The target was the bacterial ATP synthase epsilon chain.

Target sequence: MKLNVYTPLATVLDGWDVTYLRAEDESGAFGILPGHADFLTALTVSVVTWRDLEGAEHHVAVRGGIFEVRGGEITIATKEAVQSDDLIRLEAEVLSAFRRAQEEDKAARTDAQRLYLAAIRQICCFLRDERGKGARLYE

Starting binder sequence: GKTLEMSLKKVGGKIILTMTVDDEEVKLELDEEGFNDLWTAFEEFFSDVIKRAEDDDDDDFNWDALKKVASFMMQAFKDLNKENITFSLTIQ

A model of the two together, with the target as the first chain:
């Protein structure tokens, strides 16, 4: 199973072998093993931990993002990522900085958010209406 | 049924995202900061949708289409540092 991590500036991790991965979304922590079904979720500001083929653990802090398992590959698209072997520093310093950056992004948003909501609303409208096109589940 | 069309075009530092559901079009002209703000809005929307599906399964929601839209947004995000990109998605 392969792990890829992207930011807008760079590929942070490219094709790392993974035997186990743990991540966190709004519902809590979850684990991924080889052969996991296709899966898609949104990460919190959190640390992703994985084991390589030699059993060593690795960590990357992510500033939110979208997490996908597809075809035995794991892909994370995140605004910022910091890889470090120092988990204490990641949790104490890096995540705190990421949480501040998320709050600053929210506070700085203005009229542009109304345009983004229009785009999101179009997506939402389509996703609900598409399911209703004449099909009956019990027939 | 309804049709969703999405296209993203980047030439130089200018990003144009066009989204159409049937005849209703939304067109956004963004720089990189504007796209990052849009990504944040989409990420929040996506997180909220995922959370509701866990609490109460809603059978009028198109999960396959959501996966395609998310893949489109992830591809746009991944390619954001490139100078010239063009790609699109159509779902019926």
């Amino acid at each position: 199973m392969k792990l890829n991590v992207y930011t807008p500036l760079a590929t942070v991790l490219d094709g790392w072998d993974v035997t186990y991965l743990r991540a966190e979304d709004e519902s809590g922590a979850f684990g991924i093993l080889p052969g996991h079904a296709d899966f898609l979720t949104a990460l919190t500001v959190s640390v992703v931990t994985w084991r390589d083929l030699e059993g060593a653990e690795h960590h990357v802090a992510v500033r939110g993002g979208i997490f996908e398992v597809r075809g035995g590959e794991i892909t994370i698209a995140t605004k910022e990522a910091v890889q470090s072997d120092d988990l204490i520093r990641l949790e104490a310093e890096v995540l705190s900085a990421f949480r501040r950056a998320q709050e600053e992004d929210k506070a700085a948003r203005t009229d542009a958010q109304r345009l983004y909501l229009a785009a999101i609303r179009q997506i939402c409208c389509f996703l609900r209406d598409e399911r209703g096109k004449g099909a009956r589940l019990y027939e | 049924g309804k049709t969703l069309e999405m296209s993203l075009k980047k030439v130089g530092g200018k990003i144009i995202l066009t989204m159409t559901v049937d005849d209703e079009e939304v067109k956004l002209e963004l720089d990189e900061e504007g796209f990052n703000d849009l990504w944040t809005a989409f990420e929040e929307f996506f997180s909220d949708v995922i959370k509701r599906a866990e609490d109460d399964d809603d059978d009028d929601f198109n999960w396959d289409a959501l996966k395609k839209v998310a893949s489109f947004m992830m591809q746009a995000f991944k390619d954001l540092n490139k100078e010239n990109i063009t790609f699109s998605l159509t779902i019926q």

All structures and binding effects described here came from computation rather than measurement.

## Mutant 1: S71R

The binder substitution S71R improved predicted binding. In helix 2, the serine had hydrogen-bonded to target E68 and R70. Arginine packed against both and formed a salt bridge with E68, which presumably outweighed the cost of placing a positive charge near R70. This mutant became the baseline.

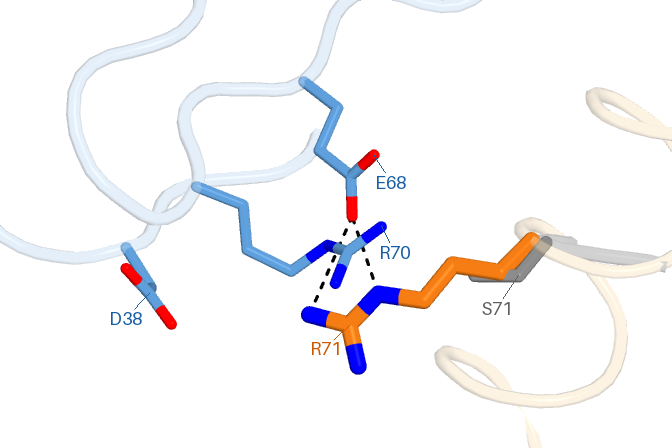
Binder S71R beside target D38, E68 and R70, with the old side chain gray, the new one orange and target residues blue. Dashes in these pictures mark polar contacts in a single prediction; a bond that most other predictions lack is treated as absent in the text.

## Mutant 2: L38M, F46L, L66F, R71Y

With L38M, F46L, L66F and R71Y, the modelled interface deteriorated. Binder F46 in helix 1 had rested against target L40, T41, A42 and I66, whereas leucine reached only I66. Binder Y71 gave up the salt bridge to target E68, while M38 and F66 kept their partners. Either loss could have contributed, and the baseline was retained.

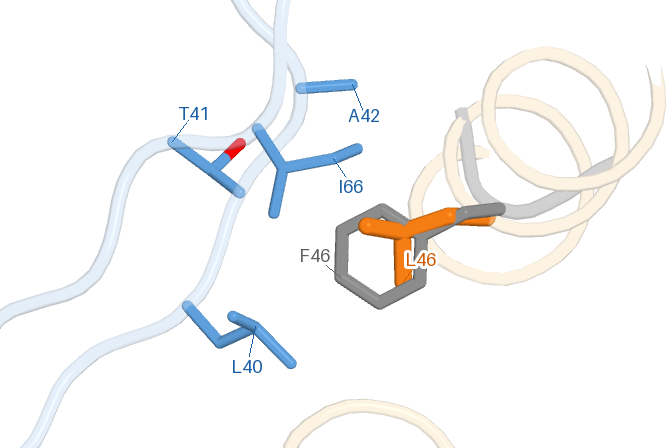
Binder F46L with target L40, T41, A42 and I66.

## Mutant 3: M19F

Predicted binding was essentially unchanged by M19F. Both side chains at this strand 2 position lay against target A119 and I123, suggesting that the hydrophobic patch accommodated a ring without benefiting from it. The baseline kept methionine.

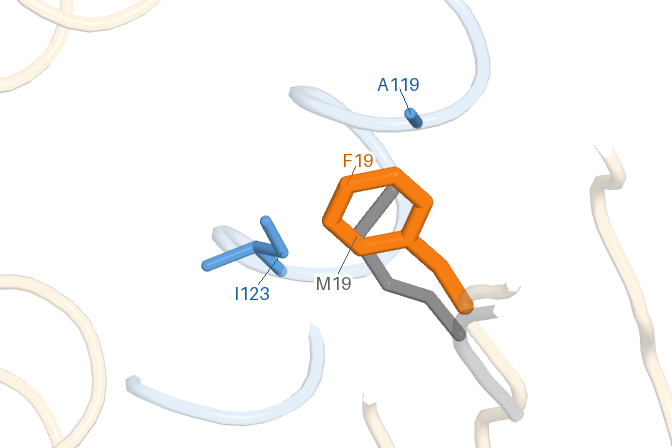
Binder M19F next to target A119 and I123.

## Mutant 4: D60E

D60E had a neutral predicted effect and was not adopted. The binder's loop aspartate had leaned on target R131, while the longer glutamate only grazed L127 and R128. The original contact therefore seemed to contribute little.

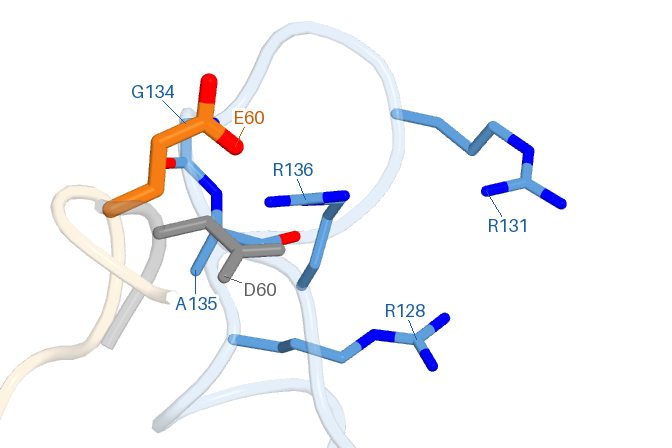
Binder D60E near target R128, R131 and R136.

## Mutant 5: D58N

Computed binding stayed about level with D58N. Neither residue at this loop position made a persistent contact with the target, which probably explained why removing the charge mattered little. The baseline stayed as it was.

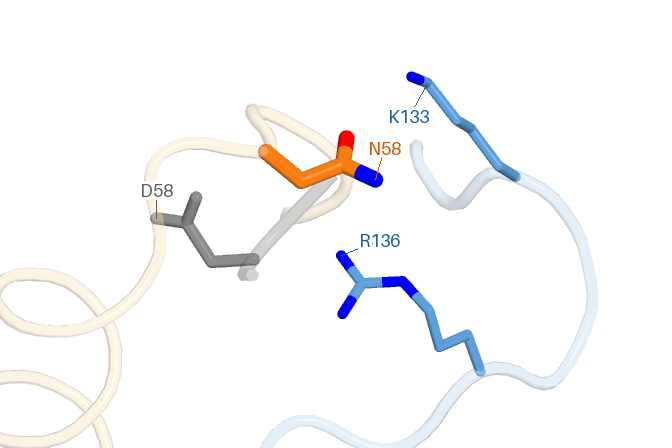
Binder D58N near target K133 and R136, with the old binder overlaid on the new pose.

## Mutant 6: M19V, W39V, A41W, K78F

Combining M19V, W39V, A41W and K78F sent computed binding sharply down. Binder W39 in helix 1 had covered target I66, A77 and K79, but valine made no lasting contact. Binder V19 likewise only skimmed target A119, Q122 and I123. The new W41 reached target R109, Q113, Y116 and I120, and binder F78 stayed on target Y6. Lost hydrophobic packing was a plausible cause, although crowding by W41 could not be excluded. None was kept.

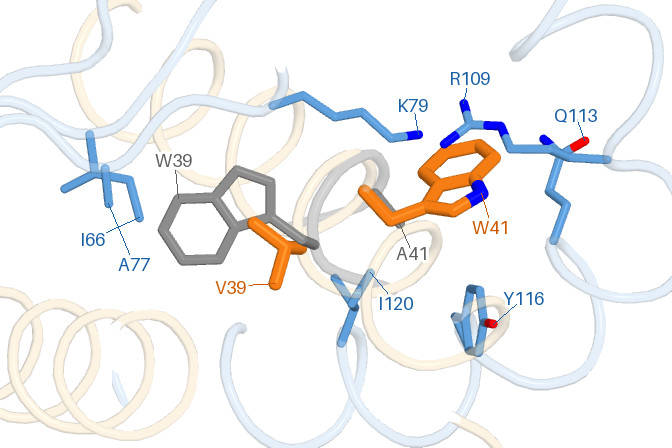
Binder A41W and W39V with target I66, A77, K79, R109, Q113, Y116 and I120.

## Mutant 7: S47Y, F61D, M74R, Q92K

The predicted effect of S47Y, F61D, M74R and Q92K was negative. Binder R74 in helix 2 gained a salt bridge with target E68 but lost methionine's contact with I66. Binder D61 lost a backbone hydrogen bond to target R131, and binder K92 a marginal contact with E130. Closer packing of binder Y47 against target E26 and A42 apparently did not compensate, and the set was discarded.

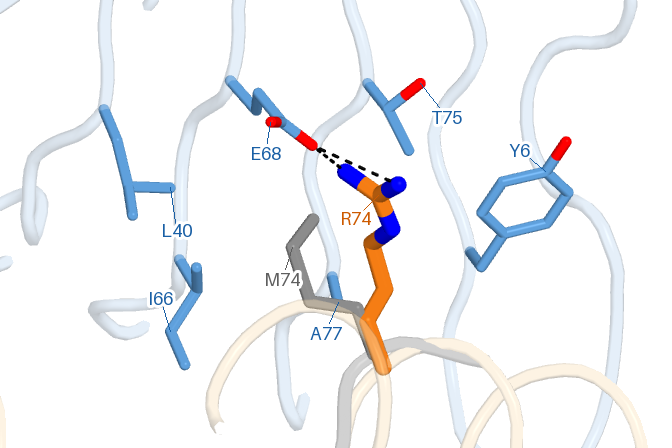
Binder M74R among target I66, E68, T75 and A77.

## Mutant 8: T3H, F45L, F77Y, K78M

Together, T3H, F45L, F77Y and K78M reduced predicted binding and were not retained. In helix 1, the smaller L45 held target I120 and C124 but no longer reached L127. In helix 2, Y77 kept target P8, A77 and T78 while losing Y6 and T7. Binder H3 and M78 had the same partners as before, so the thinner packing at positions 45 and 77 was the likelier explanation.

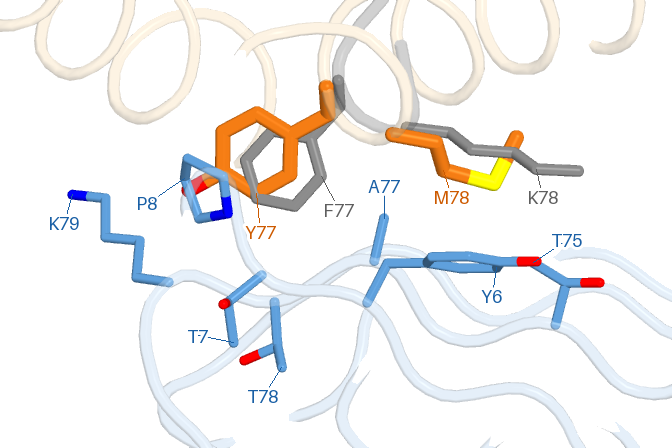
Binder F77Y and K78M with target Y6, T7, P8, A77 and T78.

## Mutant 9: L4I, K78P

The modelled interface deteriorated with L4I and K78P. Binder L4 in strand 1 had packed against target F126, whereas isoleucine merely brushed I123, and binder I91 also lost F126. Binder P78 still met target Y6, but proline lacks a backbone NH and may have strained helix 2. The two effects were not separated, and the baseline stood.

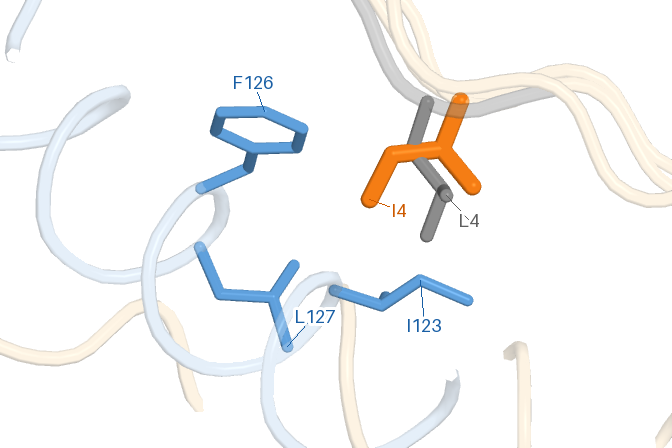
Binder L4I beside target I123, F126 and L127.

## Mutant 10: M74F

Computed binding went down with M74F alone. The ring retained target I66, E68 and A77 but lost T75, and elsewhere binder F45 lost target L127. Flexible, uncharged methionine probably fitted this strand surface better than a rigid ring, a reading also compatible with the earlier M74R mutant. Methionine was retained.

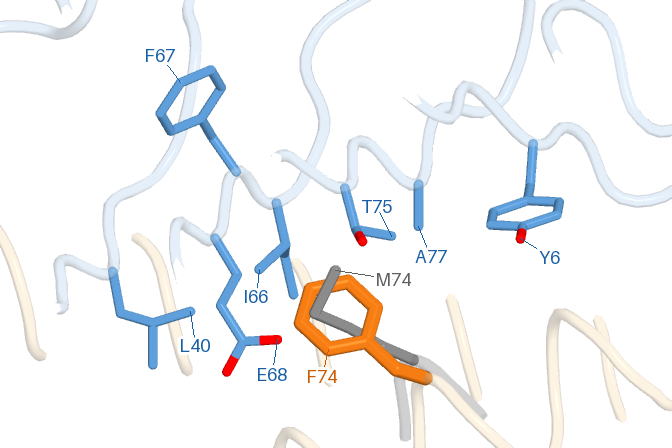
Binder M74F with target I66, E68, T75 and A77.

## Mutant 11: D60G, F77T

The predicted effect of D60G with F77T was positive. Binder T77 kept target Y6, T7, P8 and A77 despite its smaller size, giving up only T78. Binder G60 traded packing against target R131 for glancing contacts with L127, R128 and D129. The contacts did not explain the gain, though reduced crowding or a freer loop might have. Both substitutions entered the baseline.

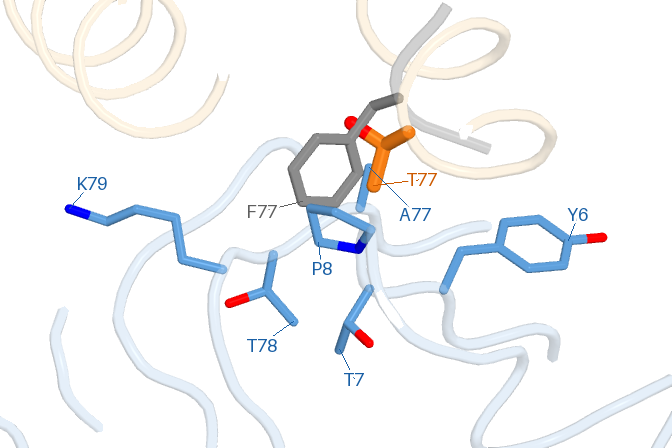
Binder F77T near target Y6, T7, P8, A77 and T78.

## Mutant 12: V26T, E29P, F61Y, A65K

With V26T, E29P, F61Y and A65K, computed binding went up. Binder K65 in helix 2 exchanged alanine's contact with target F126 for a salt bridge to E130. In the preceding loop, Y61 stayed against target L127 and R128 and added a backbone hydrogen bond to R131. In strand 3, P29 gained a backbone hydrogen bond to target Y116, while T26 largely withdrew from target A119 and Q122. The new polar contacts may jointly have outweighed the lost packing. All four were carried forward.

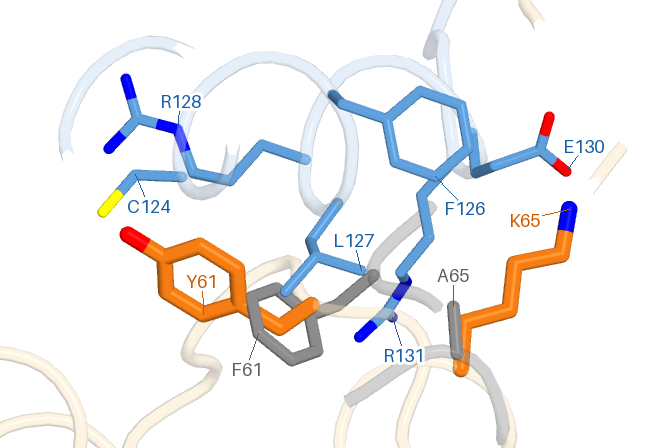
Binder F61Y and A65K with target F126, L127, R128, E130 and R131.

## Mutant 13: L38A, F42Y, K51Y, N81D

Predicted binding was greatly reduced by L38A, F42Y, K51Y and N81D. Binder A38 in helix 1 kept target Y116 but lost I120, and binder D81 lost a hydrogen bond to the backbone of target L9, plausibly because aspartate lacks asparagine's donor group. Binder Y42 brought a hydroxyl to its nonpolar target partners, I66 and I120. New hydrogen bonds from binder Y51 to the target backbone at E26 and A42 apparently could not offset these changes. The baseline was kept.

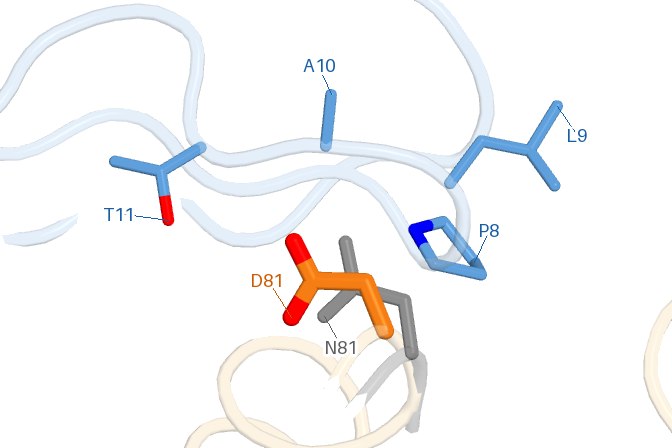
Binder N81D beside target P8, L9, A10 and T11.

## Mutant 14: L38Y, L66F, R71G, L80E

L38Y, L66F, R71G and L80E had a strongly negative predicted effect and were dropped. The binder could not be placed reliably, so its new contacts were unknown. In the baseline, binder L38 had contacted target Y116 and I120, binder L66 target L127, and binder L80 target P8. Altering these nonpolar contacts while removing the arginine that paired with target E68 may have disturbed too much at once.

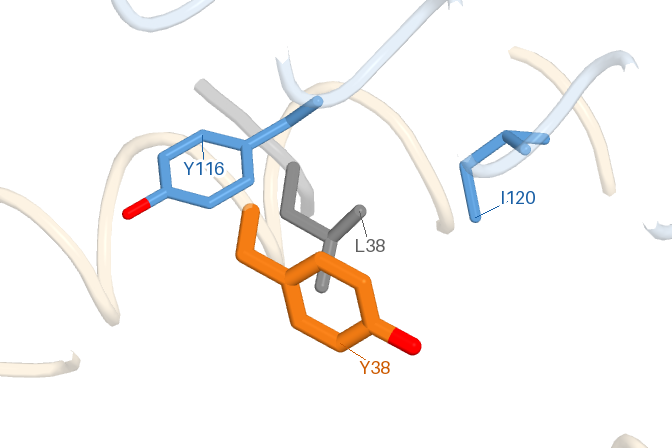
Binder L38Y with target Y116 and I120.

## Mutant 15: I50L, E54D

I50L with E54D left predicted binding about the same. In helix 1, L50 added target A42 to the existing T41 contact. The shorter D54 lost both a hydrogen bond to target S27 and an unfavorable approach to target D25, changes that may have cancelled. Neither substitution was adopted.

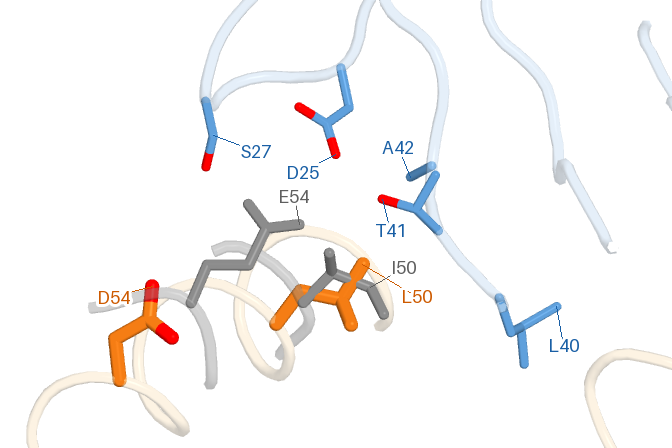
Binder I50L and E54D near target D25, S27, T41 and A42.

## Mutant 16: K78R, N81Q

The modelled interface held steady with K78R and N81Q. Binder R78 lay against target Y6, as lysine had. Binder Q81 stayed on target L9 and moved its hydrogen bond from the backbone of L9 to that of P8. These conservative replacements seemed to serve the same roles, and the baseline was unaltered.

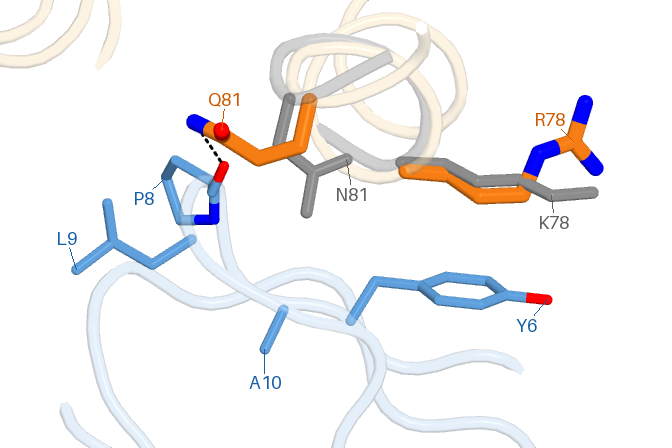
Binder N81Q and K78R with target Y6, P8, L9 and A10.

## Mutant 17: F35I, L38A

The modelled interface deteriorated severely with F35I and L38A, and neither was kept. Binder I35 still touched target P8, but binder A38 and nearby A41 both lost target I120. This second large decline involving L38A suggested that leucine's reach to I120 mattered, although L38A was never tested alone.

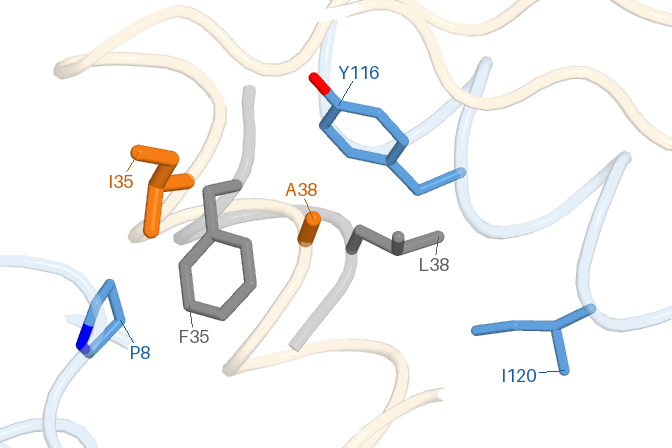
Binder L38A and F35I beside target P8, Y116 and I120.

## Mutant 18: D37L

D37L made little difference to computed binding and was not retained. Leucine in helix 1 added target A112 to the contacts with Q113 and Y116. Elsewhere, binder K2 and K65 lost their salt bridges to target D129 and E130, possibly offsetting the extra packing.

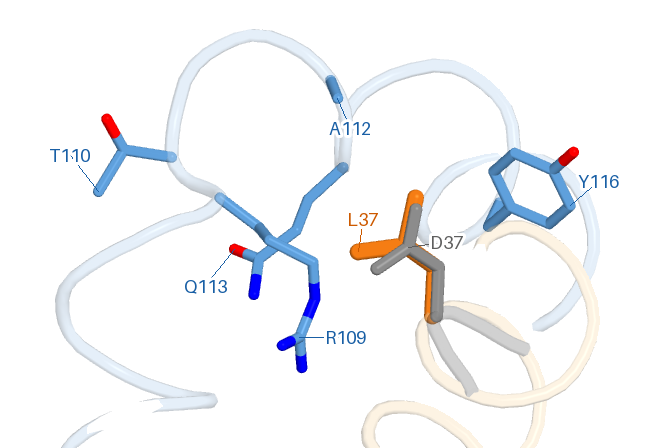
Binder D37L near target A112, Q113 and Y116.

## Mutant 19: S47T

The predicted effect of S47T was neutral. Serine in helix 1 had only brushed target A42, while threonine settled against target E26. That small contact apparently added little, and serine remained.

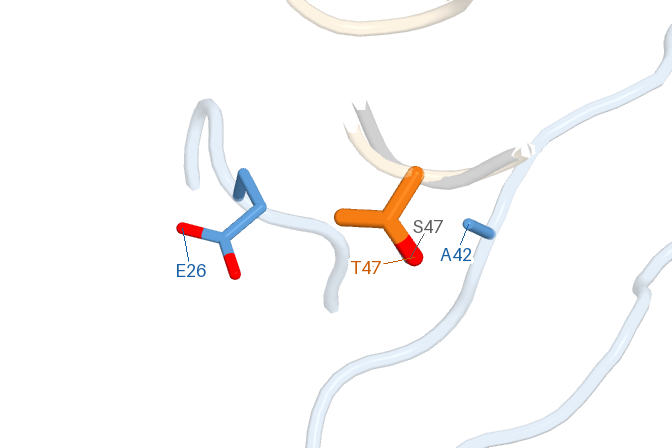
Binder S47T with target E26 and A42.

## Final design and target preferences

The best design was mutant 12, carrying V26T, E29P, D60G, F61Y, A65K, S71R and F77T. Its predicted binding was greatly improved over the start, and its interface was modelled with confidence.

Final binder sequence: GKTLEMSLKKVGGKIILTMTVDDEETKLPLDEEGFNDLWTAFEEFFSDVIKRAEDDDDDGYNWDKLKKVARFMMQATKDLNKENITFSLTIQ

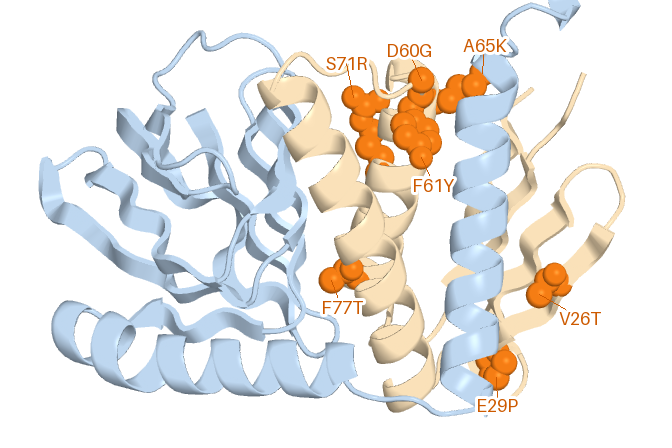
The final complex, with the target pale blue, the binder pale orange and side chains that differ from the start as orange spheres.

The predictions favored large hydrophobic side chains on two target surfaces. Binder L4, M19, L38, F45 and L66 covered the target helix bearing Y116, I120, I123, F126 and L127. Binder W39, F42, F46 and M74 covered the target strands around L40, I66 and A77. The preference for methionine over phenylalanine at 74 was isolated directly, whereas support for L4, L38, W39, F45 and F46 came from combined substitutions.

Around this core, the predictions favored binder arginine at 71, opposite target E68. As groups, they also favored binder G60 with T77, and T26, P29 and Y61 with K65, the last facing target E130. An amide at binder position 81 preserved hydrogen bonding to the target backbone. Conservative changes at binder positions 47, 50, 54 and 58 brought no predicted benefit.

The changes to avoid, on these predictions, were a rigid ring at binder position 74 and combinations that shrank the hydrophobic anchors, especially L38 or W39, removed R71, charged position 74 or placed proline at 78.